Designing a nanobody against a DUF1289 protein

The surface this nanobody covers, on a DUF1289 domain-containing protein from Acetobacteraceae, combines helices rich in charged side chains with loops bearing threonines, a glutamate and a tryptophan. All structures and binding effects described here are computed, and none is measured.

Target sequence: MAGMASPCIDICKYDEETGWCLGCGMTRKDKKHWKKEKERRPDIRSALPDRMVALAAAGHRIGKDAKRKKA

Starting nanobody: QVQLQESGGGLVQAGGSLRLSCAASGHTFRKLTIGWFRQAPGKEREFVGAIVVAVGLTSYADSVKDRFTISRDNAKNTVYLEMNNLKPEDTAVYYCAALADSSGLLFRESYADYWGQGTQVTVSS

Modelled complex:
């Protein structure tokens, strides 16, 4: 049975204030839970869009653009 | 170890307003997700709403989202639950809960790391 696809896009840069990944929005703890506690996956995924909006509003480069930190 | 202390509960008339406080200590306040659950007699404890303290991002249960507001005061290490247009069905013990991260994933009671003692809110008709 196919599992839910991971939001991770292999960008390992995190906002210092929140611990949110600039690429996908997951915290390091979320990434651990995604791997080890499959029942949490829908809850983790549902929270990510709002985090990405907030990161962008704070001036971060997000998603695939997060590889270079420029204002 | 995070310690949470609720205050502000009491008796209020239907249609009225009440503000609950949750004071947090024992961990960096800005690194917490803090939220509220409630338990009415004979019912399971249910999610009310939460705030990611670092950025002020809030979420609410559908049953309360037009009437309740969560806010924070960083200087006082306190989160507030402002309850407006209260109804008898809002009668419950209200609990403050926290996660020691900014995930915001506090909408299931099993995810909470820390709990307060609870404060009674009674809404009379």
């Amino acid at each position: 049975m196919a599992g839910m696809a991971s939001p991770c896009i292999d960008i390992c840069k995190y906002d210092e204030e929140t611990g949110w990944c600039l690429g996908c929005g997951m915290t390091r703890k979320d990434k651990k839970h995604w791997k080890k506690e499959k029942e949490r996956r829908p809850d983790i995924r549902s929270a990510l869009p709002d985090r990405m909006v907030a990161l962008a509003a704070a001036g971060h480069r997000i998603g695939k653009d997060a590889k270079r930190k420029k204002a | 170890q995070v310690q949470l202390q609720e205050s502000g509960g009491g008796l209020v008339q239907a249609g009225g307003s009440l503000r609950l406080s949750c004071a947090a200590s024992g961990h960096t306040f800005r690194k917490l997700t803090i939220g509220w659950f409630r338990q009415a007699p004979g019912k399971e404890r249910e999610f009310v709403g939460a705030i990611v303290v670092a950025v002020g991002l809030t979420s609410y249960a559908d049953s309360v989202k037009d009437r309740f507001t969560i806010s924070r005061d960083n200087a006082k290490n306190t989160v507030y639950l402002e309850m407006n247009n209260l109804k008898p069905e809002d009668t419950a013990v209200y609990y403050c809960a926290a996660l020691a991260d900014s995930s915001g994933l506090l909408f299931r009671e099993s995810y909470a790391d820390y709990w307060g003692q609870g404060t009674q809110v009674t809404v009379s008709s």

Numbering runs sequentially along each chain, without an antibody scheme. Initially, the binder's CDR1 loop reaches target Glu17, CDR2 rests on target Trp20 and Asp50, and CDR3 spans the loops and helices. Each trial changes the incumbent, the best binder so far.

The first trial puts glutamine in place of Ala54, phenylalanine in place of Asp101 and glycine in place of Arg108. The alanine grazes target Glu17 and Thr18, while the aspartate and arginine form salt bridges with target Lys29 and Asp43, respectively. This variant's predicted binding is far weaker than the incumbent's. No reliable placement on the target emerges, plausibly because those charge pairs are lost.

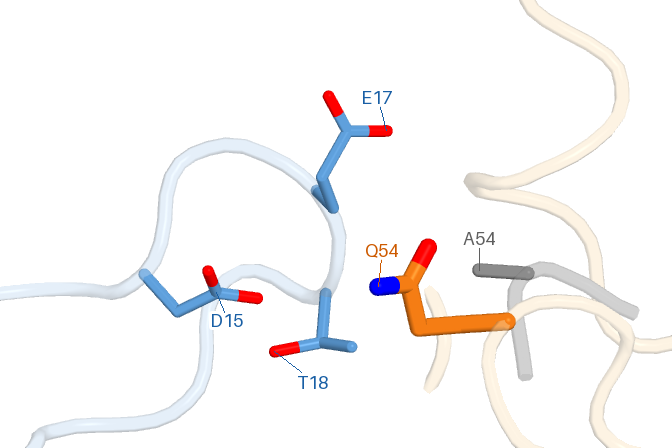
Glutamine (orange) in place of Ala54 (gray), with target Asp15, Glu17 and Thr18 (blue). Dashes in these pictures mark polar contacts in a single prediction; the description keeps to bonds found in a majority of the models.

Next come isoleucine in place of Val52, methionine in place of Val55 and tyrosine in place of Ser103. The valines touch target Trp20, the first only lightly, and the serine's backbone hydrogen-bonds to target Arg51. These changes are expected to weaken binding greatly. The binder's position becomes uncertain, perhaps because every replacement adds bulk.

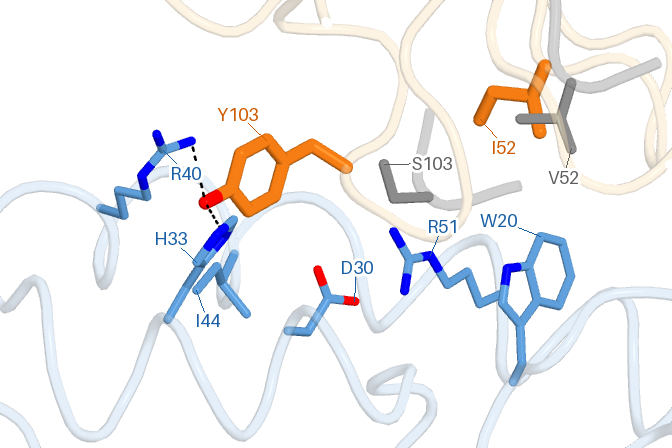
Tyrosine in place of Ser103 and isoleucine in place of Val52, with target Trp20 and Arg51.

Trial 3 puts glutamine in place of Leu57, lysine in place of Arg108 and arginine in place of Tyr111. The leucine rests on target Asp50, and the old arginine pairs with target Asp43. The tyrosine lies against target Arg40 and Asp43, hydrogen-bonding to the latter. The predicted affinity trails the incumbent's by far. No dependable contacts emerge, though the new arginine might repel target Arg40.

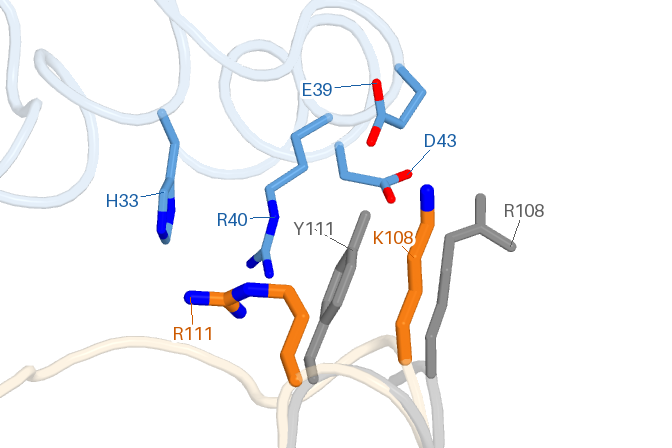
Arginine in place of Tyr111 and lysine in place of Arg108, overlaid on the incumbent's pose, with target Arg40 and Asp43.

Trial 4 has glycine in place of Val55, threonine in place of Leu57 and alanine in place of Ser102. The originals lean on target Trp20, Asp50 and Thr18, respectively. Should the binder carry these changes, its predicted affinity will fall sharply. It finds no settled position, possibly because smaller side chains cover too little surface.

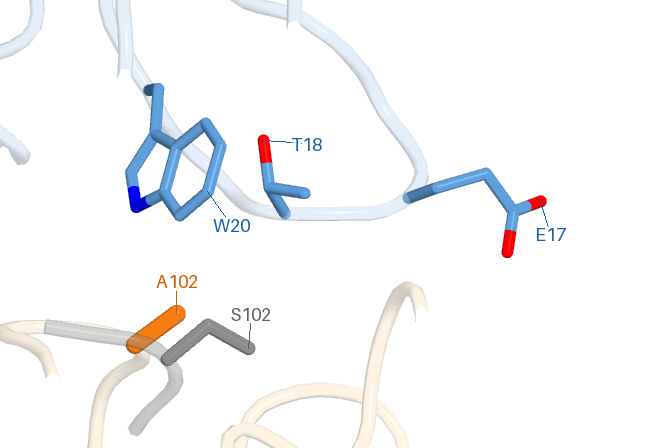
Alanine in place of Ser102, with target Glu17, Thr18 and Trp20.

Trial 5 puts threonine in place of Ser102, glutamine in place of Arg108 and methionine in place of Tyr111. The serine contacts target Thr18 and Trp20, and the other two hold target Asp43. Modelled binding is much weaker than the incumbent's. The complex is uncertain, but depriving that aspartate of its polar partners is a likely cost.

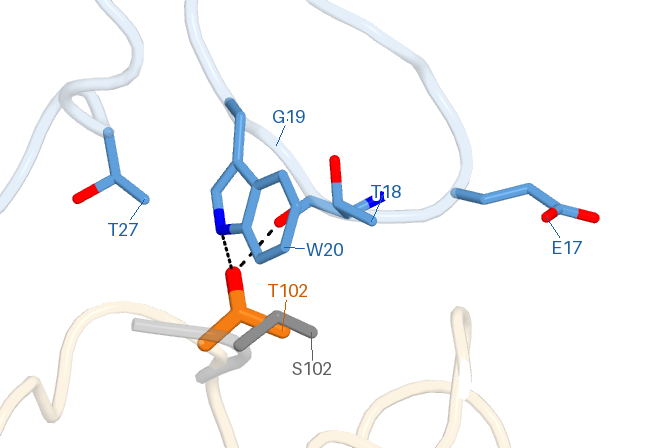
Threonine in place of Ser102, with target Thr18 and Trp20.

Trial 6 puts leucine in place of Phe107, which lies against target Asp43. This change is expected to improve binding, and it is carried forward. Leucine keeps that contact while the interface shifts elsewhere. Binder Val52 and Leu57 settle onto target Trp20, and binder Val55 onto target Thr18. Meanwhile, binder Ser102 loses its earlier contacts, and binder Asp113 its salt bridge to target Lys29. The smaller side chain may let CDR2 sit closer.

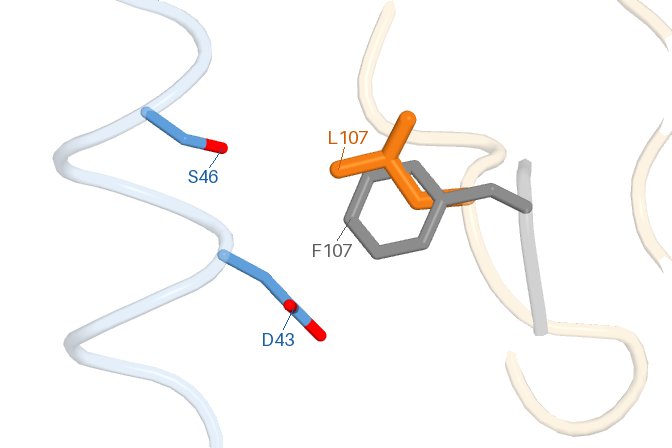
Leucine in place of Phe107, with target Asp43 and Ser46.

Trial 7 has serine in place of both Asp101 and Gly104, and valine in place of Leu107. The aspartate now only grazes target Lys29, the glycine brushes target Arg51, and the leucine meets target Asp43. The computed affinity trails the incumbent's. Binder Ser101 makes no lasting contact and the other positions keep theirs, so the contacts explain little of the decline.

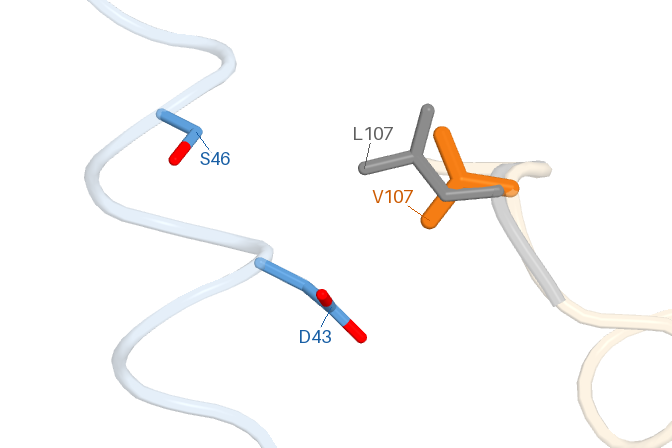
Valine in place of Leu107, with target Asp43 and Ser46.

Trial 8 puts glycine in place of Ser103, asparagine in place of Leu105 and lysine in place of Leu107. The serine's backbone hydrogen-bonds to target Trp20 and Arg51. Both leucines touch target Asp43, the first also reaching target Ile44. With these changes, predicted affinity rises, and the variant becomes the incumbent. Glycine keeps the backbone bonds and adds one to the backbone of target Thr18. Asparagine bonds to the backbone of target Asp43, lysine skims target Asp43 and Ser46, and binder Ala54 settles against target Glu17. Glycine's flexibility may let the loop approach more closely, though no change is isolated.

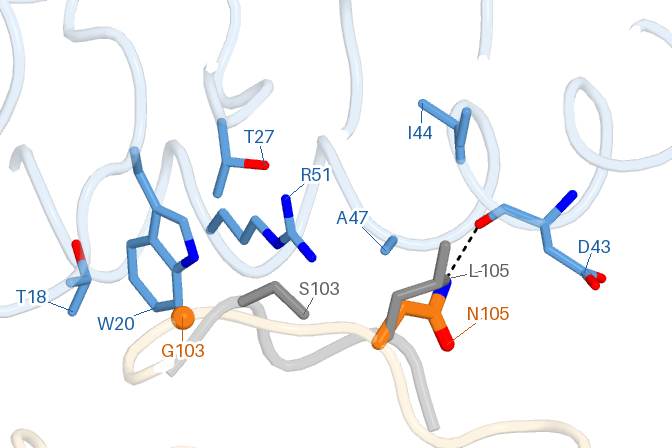
Glycine in place of Ser103 and asparagine in place of Leu105, with target Thr18, Trp20, Asp43 and Arg51.

Trial 9 brings histidine in place of Arg30, tyrosine in place of Leu57 and valine in place of Asn105. The arginine forms a salt bridge with target Glu17, the leucine touches target Trp20, Asp50 and Arg51, and the asparagine bonds to target Asp43. This variant's predicted binding is weaker than the incumbent's. Histidine finds no stable partner, tyrosine meets target Trp20 and Ala54, and valine meets target Ile44. Losing the salt bridge, and the packing of binder Val52 and Val55 against target Trp20, probably outweighs new hydrogen bonds to target Thr27 and Lys29.

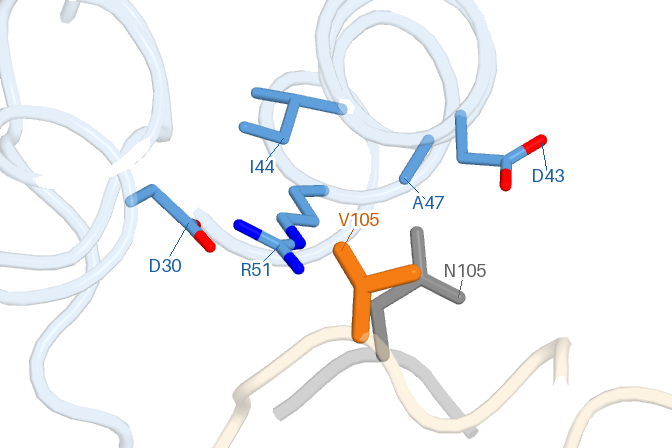
Valine in place of Asn105, with target Asp43 and Ile44.

Trial 10 puts glycine in place of Val52, arginine in place of Leu57 and aspartate in place of Gly103. All three originals contact target Trp20. The changes are expected to weaken binding severely. No trustworthy complex results, perhaps because charges suit the tryptophan's surroundings less well than hydrophobic packing does.

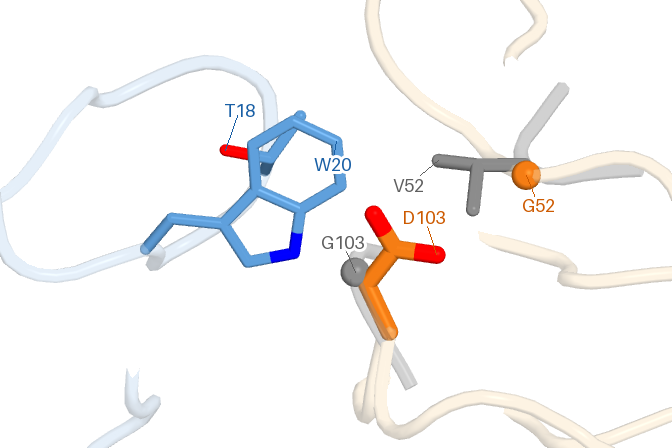
Aspartate in place of Gly103 and glycine in place of Val52, overlaid on the incumbent's pose, with target Thr18 and Trp20.

Trial 11 has histidine in place of binder Ala54, proline in place of Leu57 and leucine in place of Gly103. The alanine rests on target Glu17, and the other two contact target Trp20 and Arg51. The predicted affinity lags far behind the incumbent's. Placement is uncertain, but the new leucine could crowd the close backbone approach, and proline could distort CDR2.

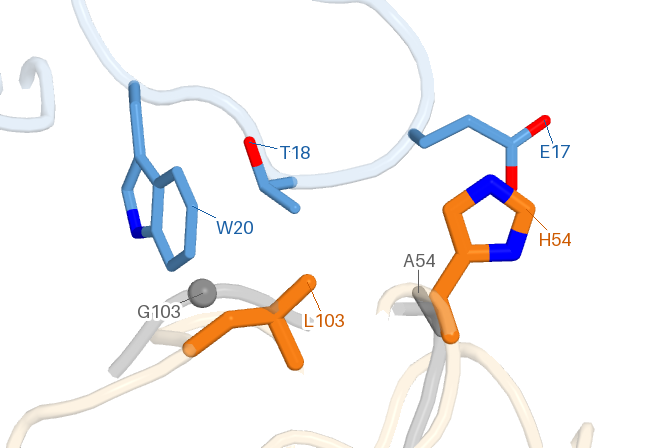
Leucine in place of Gly103 and histidine in place of Ala54, overlaid on the incumbent's pose, with target Glu17, Thr18 and Trp20.

Trial 12 puts glutamine in place of Val55, proline in place of Gly104 and arginine in place of Tyr111. The valine covers target Thr18 and Trp20, the glycine grazes target Arg51, and the tyrosine holds target Arg40 and Asp43. Should the binder carry these, its modelled affinity will drop steeply. No clear pose emerges, possibly because packing suffers on both loop and helix.

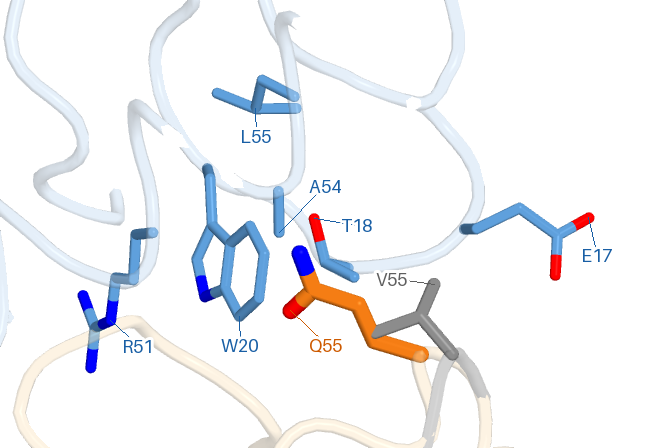
Glutamine in place of Val55, overlaid on the incumbent's pose, with target Thr18 and Trp20.

Trial 13 puts phenylalanine in place of Lys107, which only skims target Asp43 and Ser46. Predicted binding is far weaker than the incumbent's. The ring makes no persistent contact. Binder Gly103 loses its bonds to target Thr18 and Trp20, while binder Ser102 returns to its starting contacts and binder Asn105 bonds to the backbone of target Ala47. Together with trial 6, this suggests that position 107 influences how all of CDR3 sits, even when it hardly touches the target.

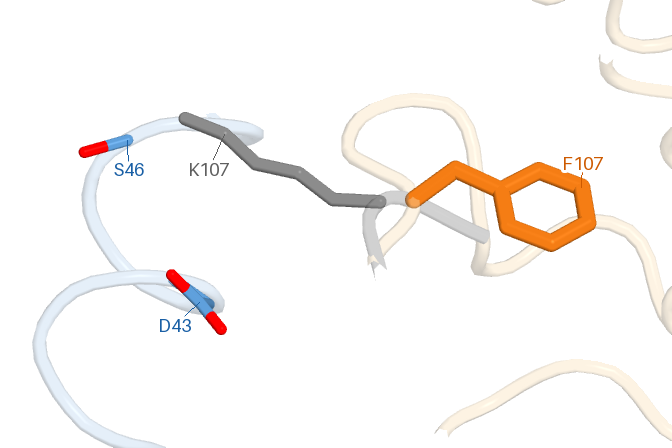
Phenylalanine in place of Lys107, with target Asp43 and Ser46.

Trial 14 has asparagine in place of both Asp101 and Ser102, and phenylalanine in place of Tyr111. The aspartate brushes target Thr18, Thr27 and Lys29, the serine bonds to the backbone of target Glu17 and Thr18, and the tyrosine bonds to target Asp43. These changes are expected to weaken binding greatly. The pose is unresolved, though losing the tyrosine's hydrogen-bonding hydroxyl may contribute.

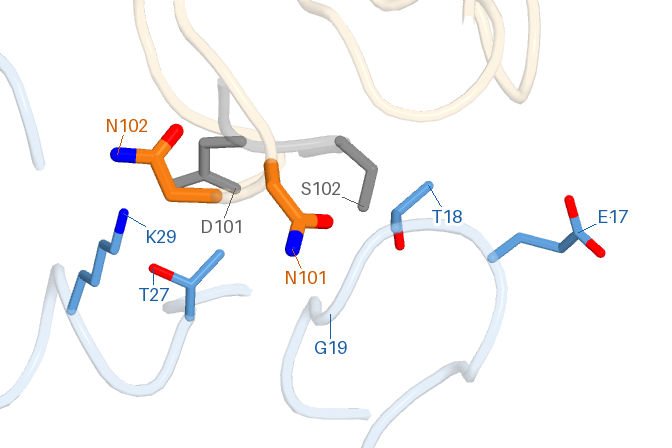
Asparagine in place of Ser102 and Asp101, overlaid on the incumbent's pose, with target Thr18, Thr27 and Lys29.

Trial 15 puts alanine in place of Val52 and isoleucine in place of both Gly103 and Tyr111. The valine and glycine contact target Trp20, and the tyrosine target Arg40 and Asp43. The computed affinity falls far short of the incumbent's. No convincing complex forms. A branched side chain may obstruct the glycine's site while the other changes give up packing.

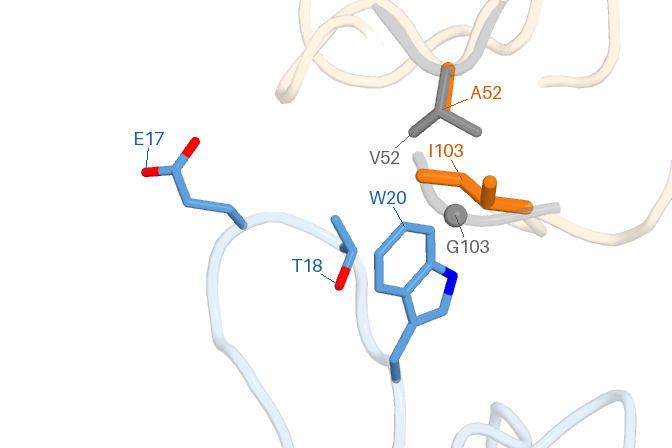
Isoleucine in place of Gly103 and alanine in place of Val52, overlaid on the incumbent's pose, with target Thr18 and Trp20.

Trial 16 brings glutamate in place of Asp101, proline in place of Ser102 and leucine in place of Asn105. The aspartate lightly touches target Thr18, Thr27 and Lys29, while the serine and asparagine bond to the target's backbone. Should the binder carry these, its predicted affinity will rise, so all three are kept. The longer glutamate hydrogen-bonds to target Thr27 and lies against target Lys29, although near the like charge of target Asp30. Proline rests on target Thr18, and leucine again covers target Asp43 and Ile44. Better reach, a stiffer loop and restored packing may each help.

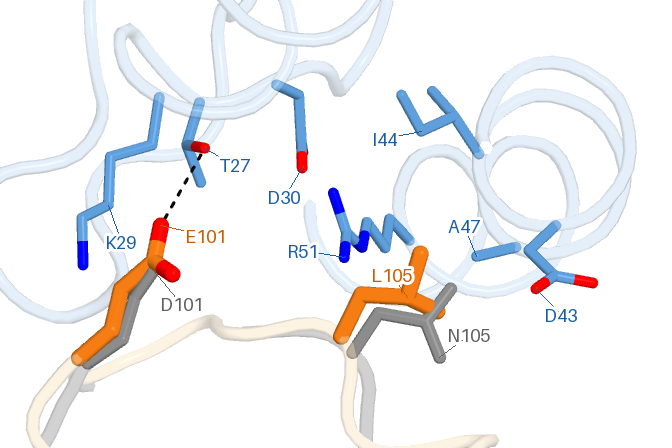
Leucine in place of Asn105 and glutamate in place of Asp101, with target Thr27, Lys29, Asp43 and Ile44.

Trial 17 puts isoleucine in place of Val52, histidine in place of Leu105 and arginine in place of Lys107. The valine meets target Trp20, the leucine covers target Asp43 and Ile44, and the lysine grazes target Asp43 and Ser46. This variant's modelled binding is weaker than the incumbent's. Isoleucine keeps the tryptophan contact, histidine touches target Ile44 and bonds to target Asp30, and arginine leans on target Asp43. These contacts do not explain the loss.

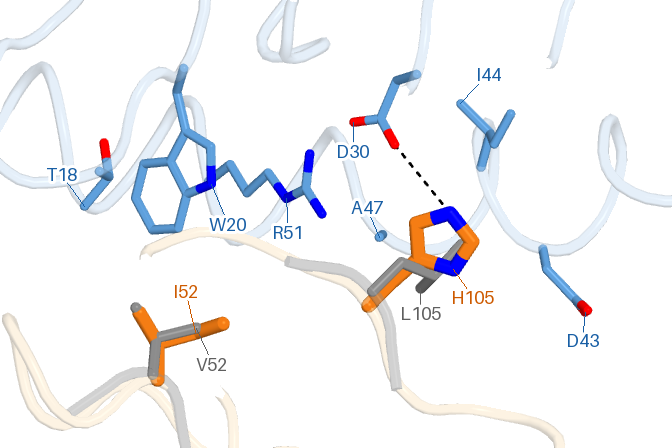
Histidine in place of Leu105 and isoleucine in place of Val52, with target Trp20, Asp30 and Ile44.

Trial 18 has arginine in place of Val55, serine in place of Leu57 and threonine in place of Gly104. The valine and leucine lie against target Trp20, and the glycine brushes target Arg51. The changes are expected to weaken binding markedly. The binder cannot be placed reliably, plausibly because the tryptophan loses its hydrophobic partners.

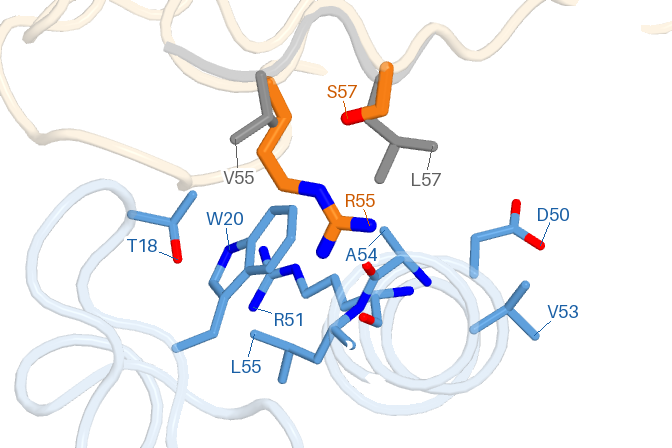
Arginine in place of Val55 and serine in place of Leu57, overlaid on the incumbent's pose, with target Trp20, Asp50 and Arg51.

Trial 19 puts leucine in place of Gly103, glutamine in place of Gly104 and asparagine in place of Arg108. The first glycine bonds to target Thr18, Trp20 and Arg51, the second grazes target Arg51, and the arginine pairs with target Asp43. The predicted affinity trails the incumbent's by far. No dependable pose emerges, and crowding and the lost salt bridge are both possible causes.

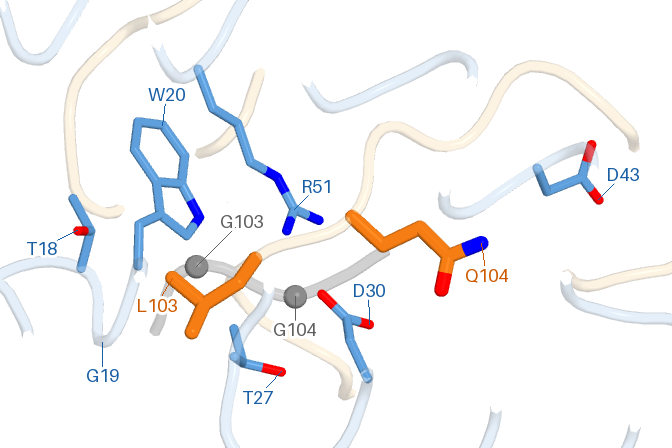
Leucine in place of Gly103 and glutamine in place of Gly104, with target Thr18, Trp20 and Arg51.

The best design overall comes from trial 16. It has glutamate in place of Asp101, proline in place of Ser102, glycine in place of Ser103 and lysine in place of Phe107. It is predicted to bind far better than the starting nanobody, through a confidently modelled interface.

Final nanobody: QVQLQESGGGLVQAGGSLRLSCAASGHTFRKLTIGWFRQAPGKEREFVGAIVVAVGLTSYADSVKDRFTISRDNAKNTVYLEMNNLKPEDTAVYYCAALAEPGGLLKRESYADYWGQGTQVTVSS

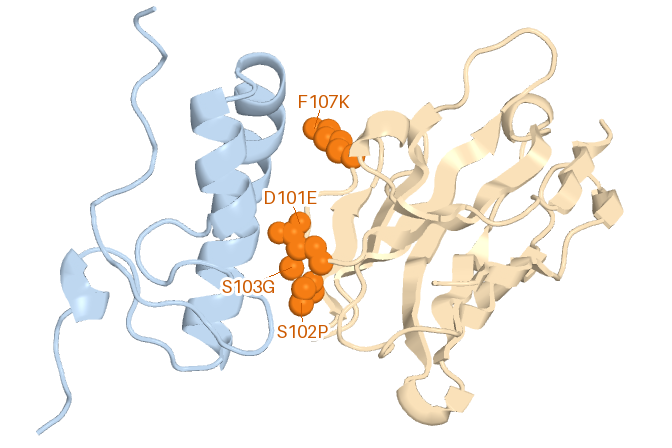
The final complex, with the target pale blue, the binder pale orange and side chains that differ from the start as orange spheres.

Against this target, the predictions favor aliphatic side chains at binder Val52, Val55 and Leu57 around target Trp20, and at binder Leu105 against target Asp43 and Ile44. They favor a close-fitting CDR3, with binder Glu101 reaching target Thr27 and Lys29, binder Pro102 on target Thr18, and binder Gly103 offering its backbone to target Thr18, Trp20 and Arg51. Target Asp43 appears to want both the positive charge of binder Arg108 and the hydrogen bond of binder Tyr111, whose ring also meets target Arg40.

Most of these preferences are inferred from grouped changes. The clearest warning, supported by single changes, is against phenylalanine at binder position 107. More tentatively, the predictions favor avoiding bulk at binder positions 103 and 104, polar replacements in the hydrophobic CDR2 patch, and any loss of the arginine and tyrosine that hold target Asp43.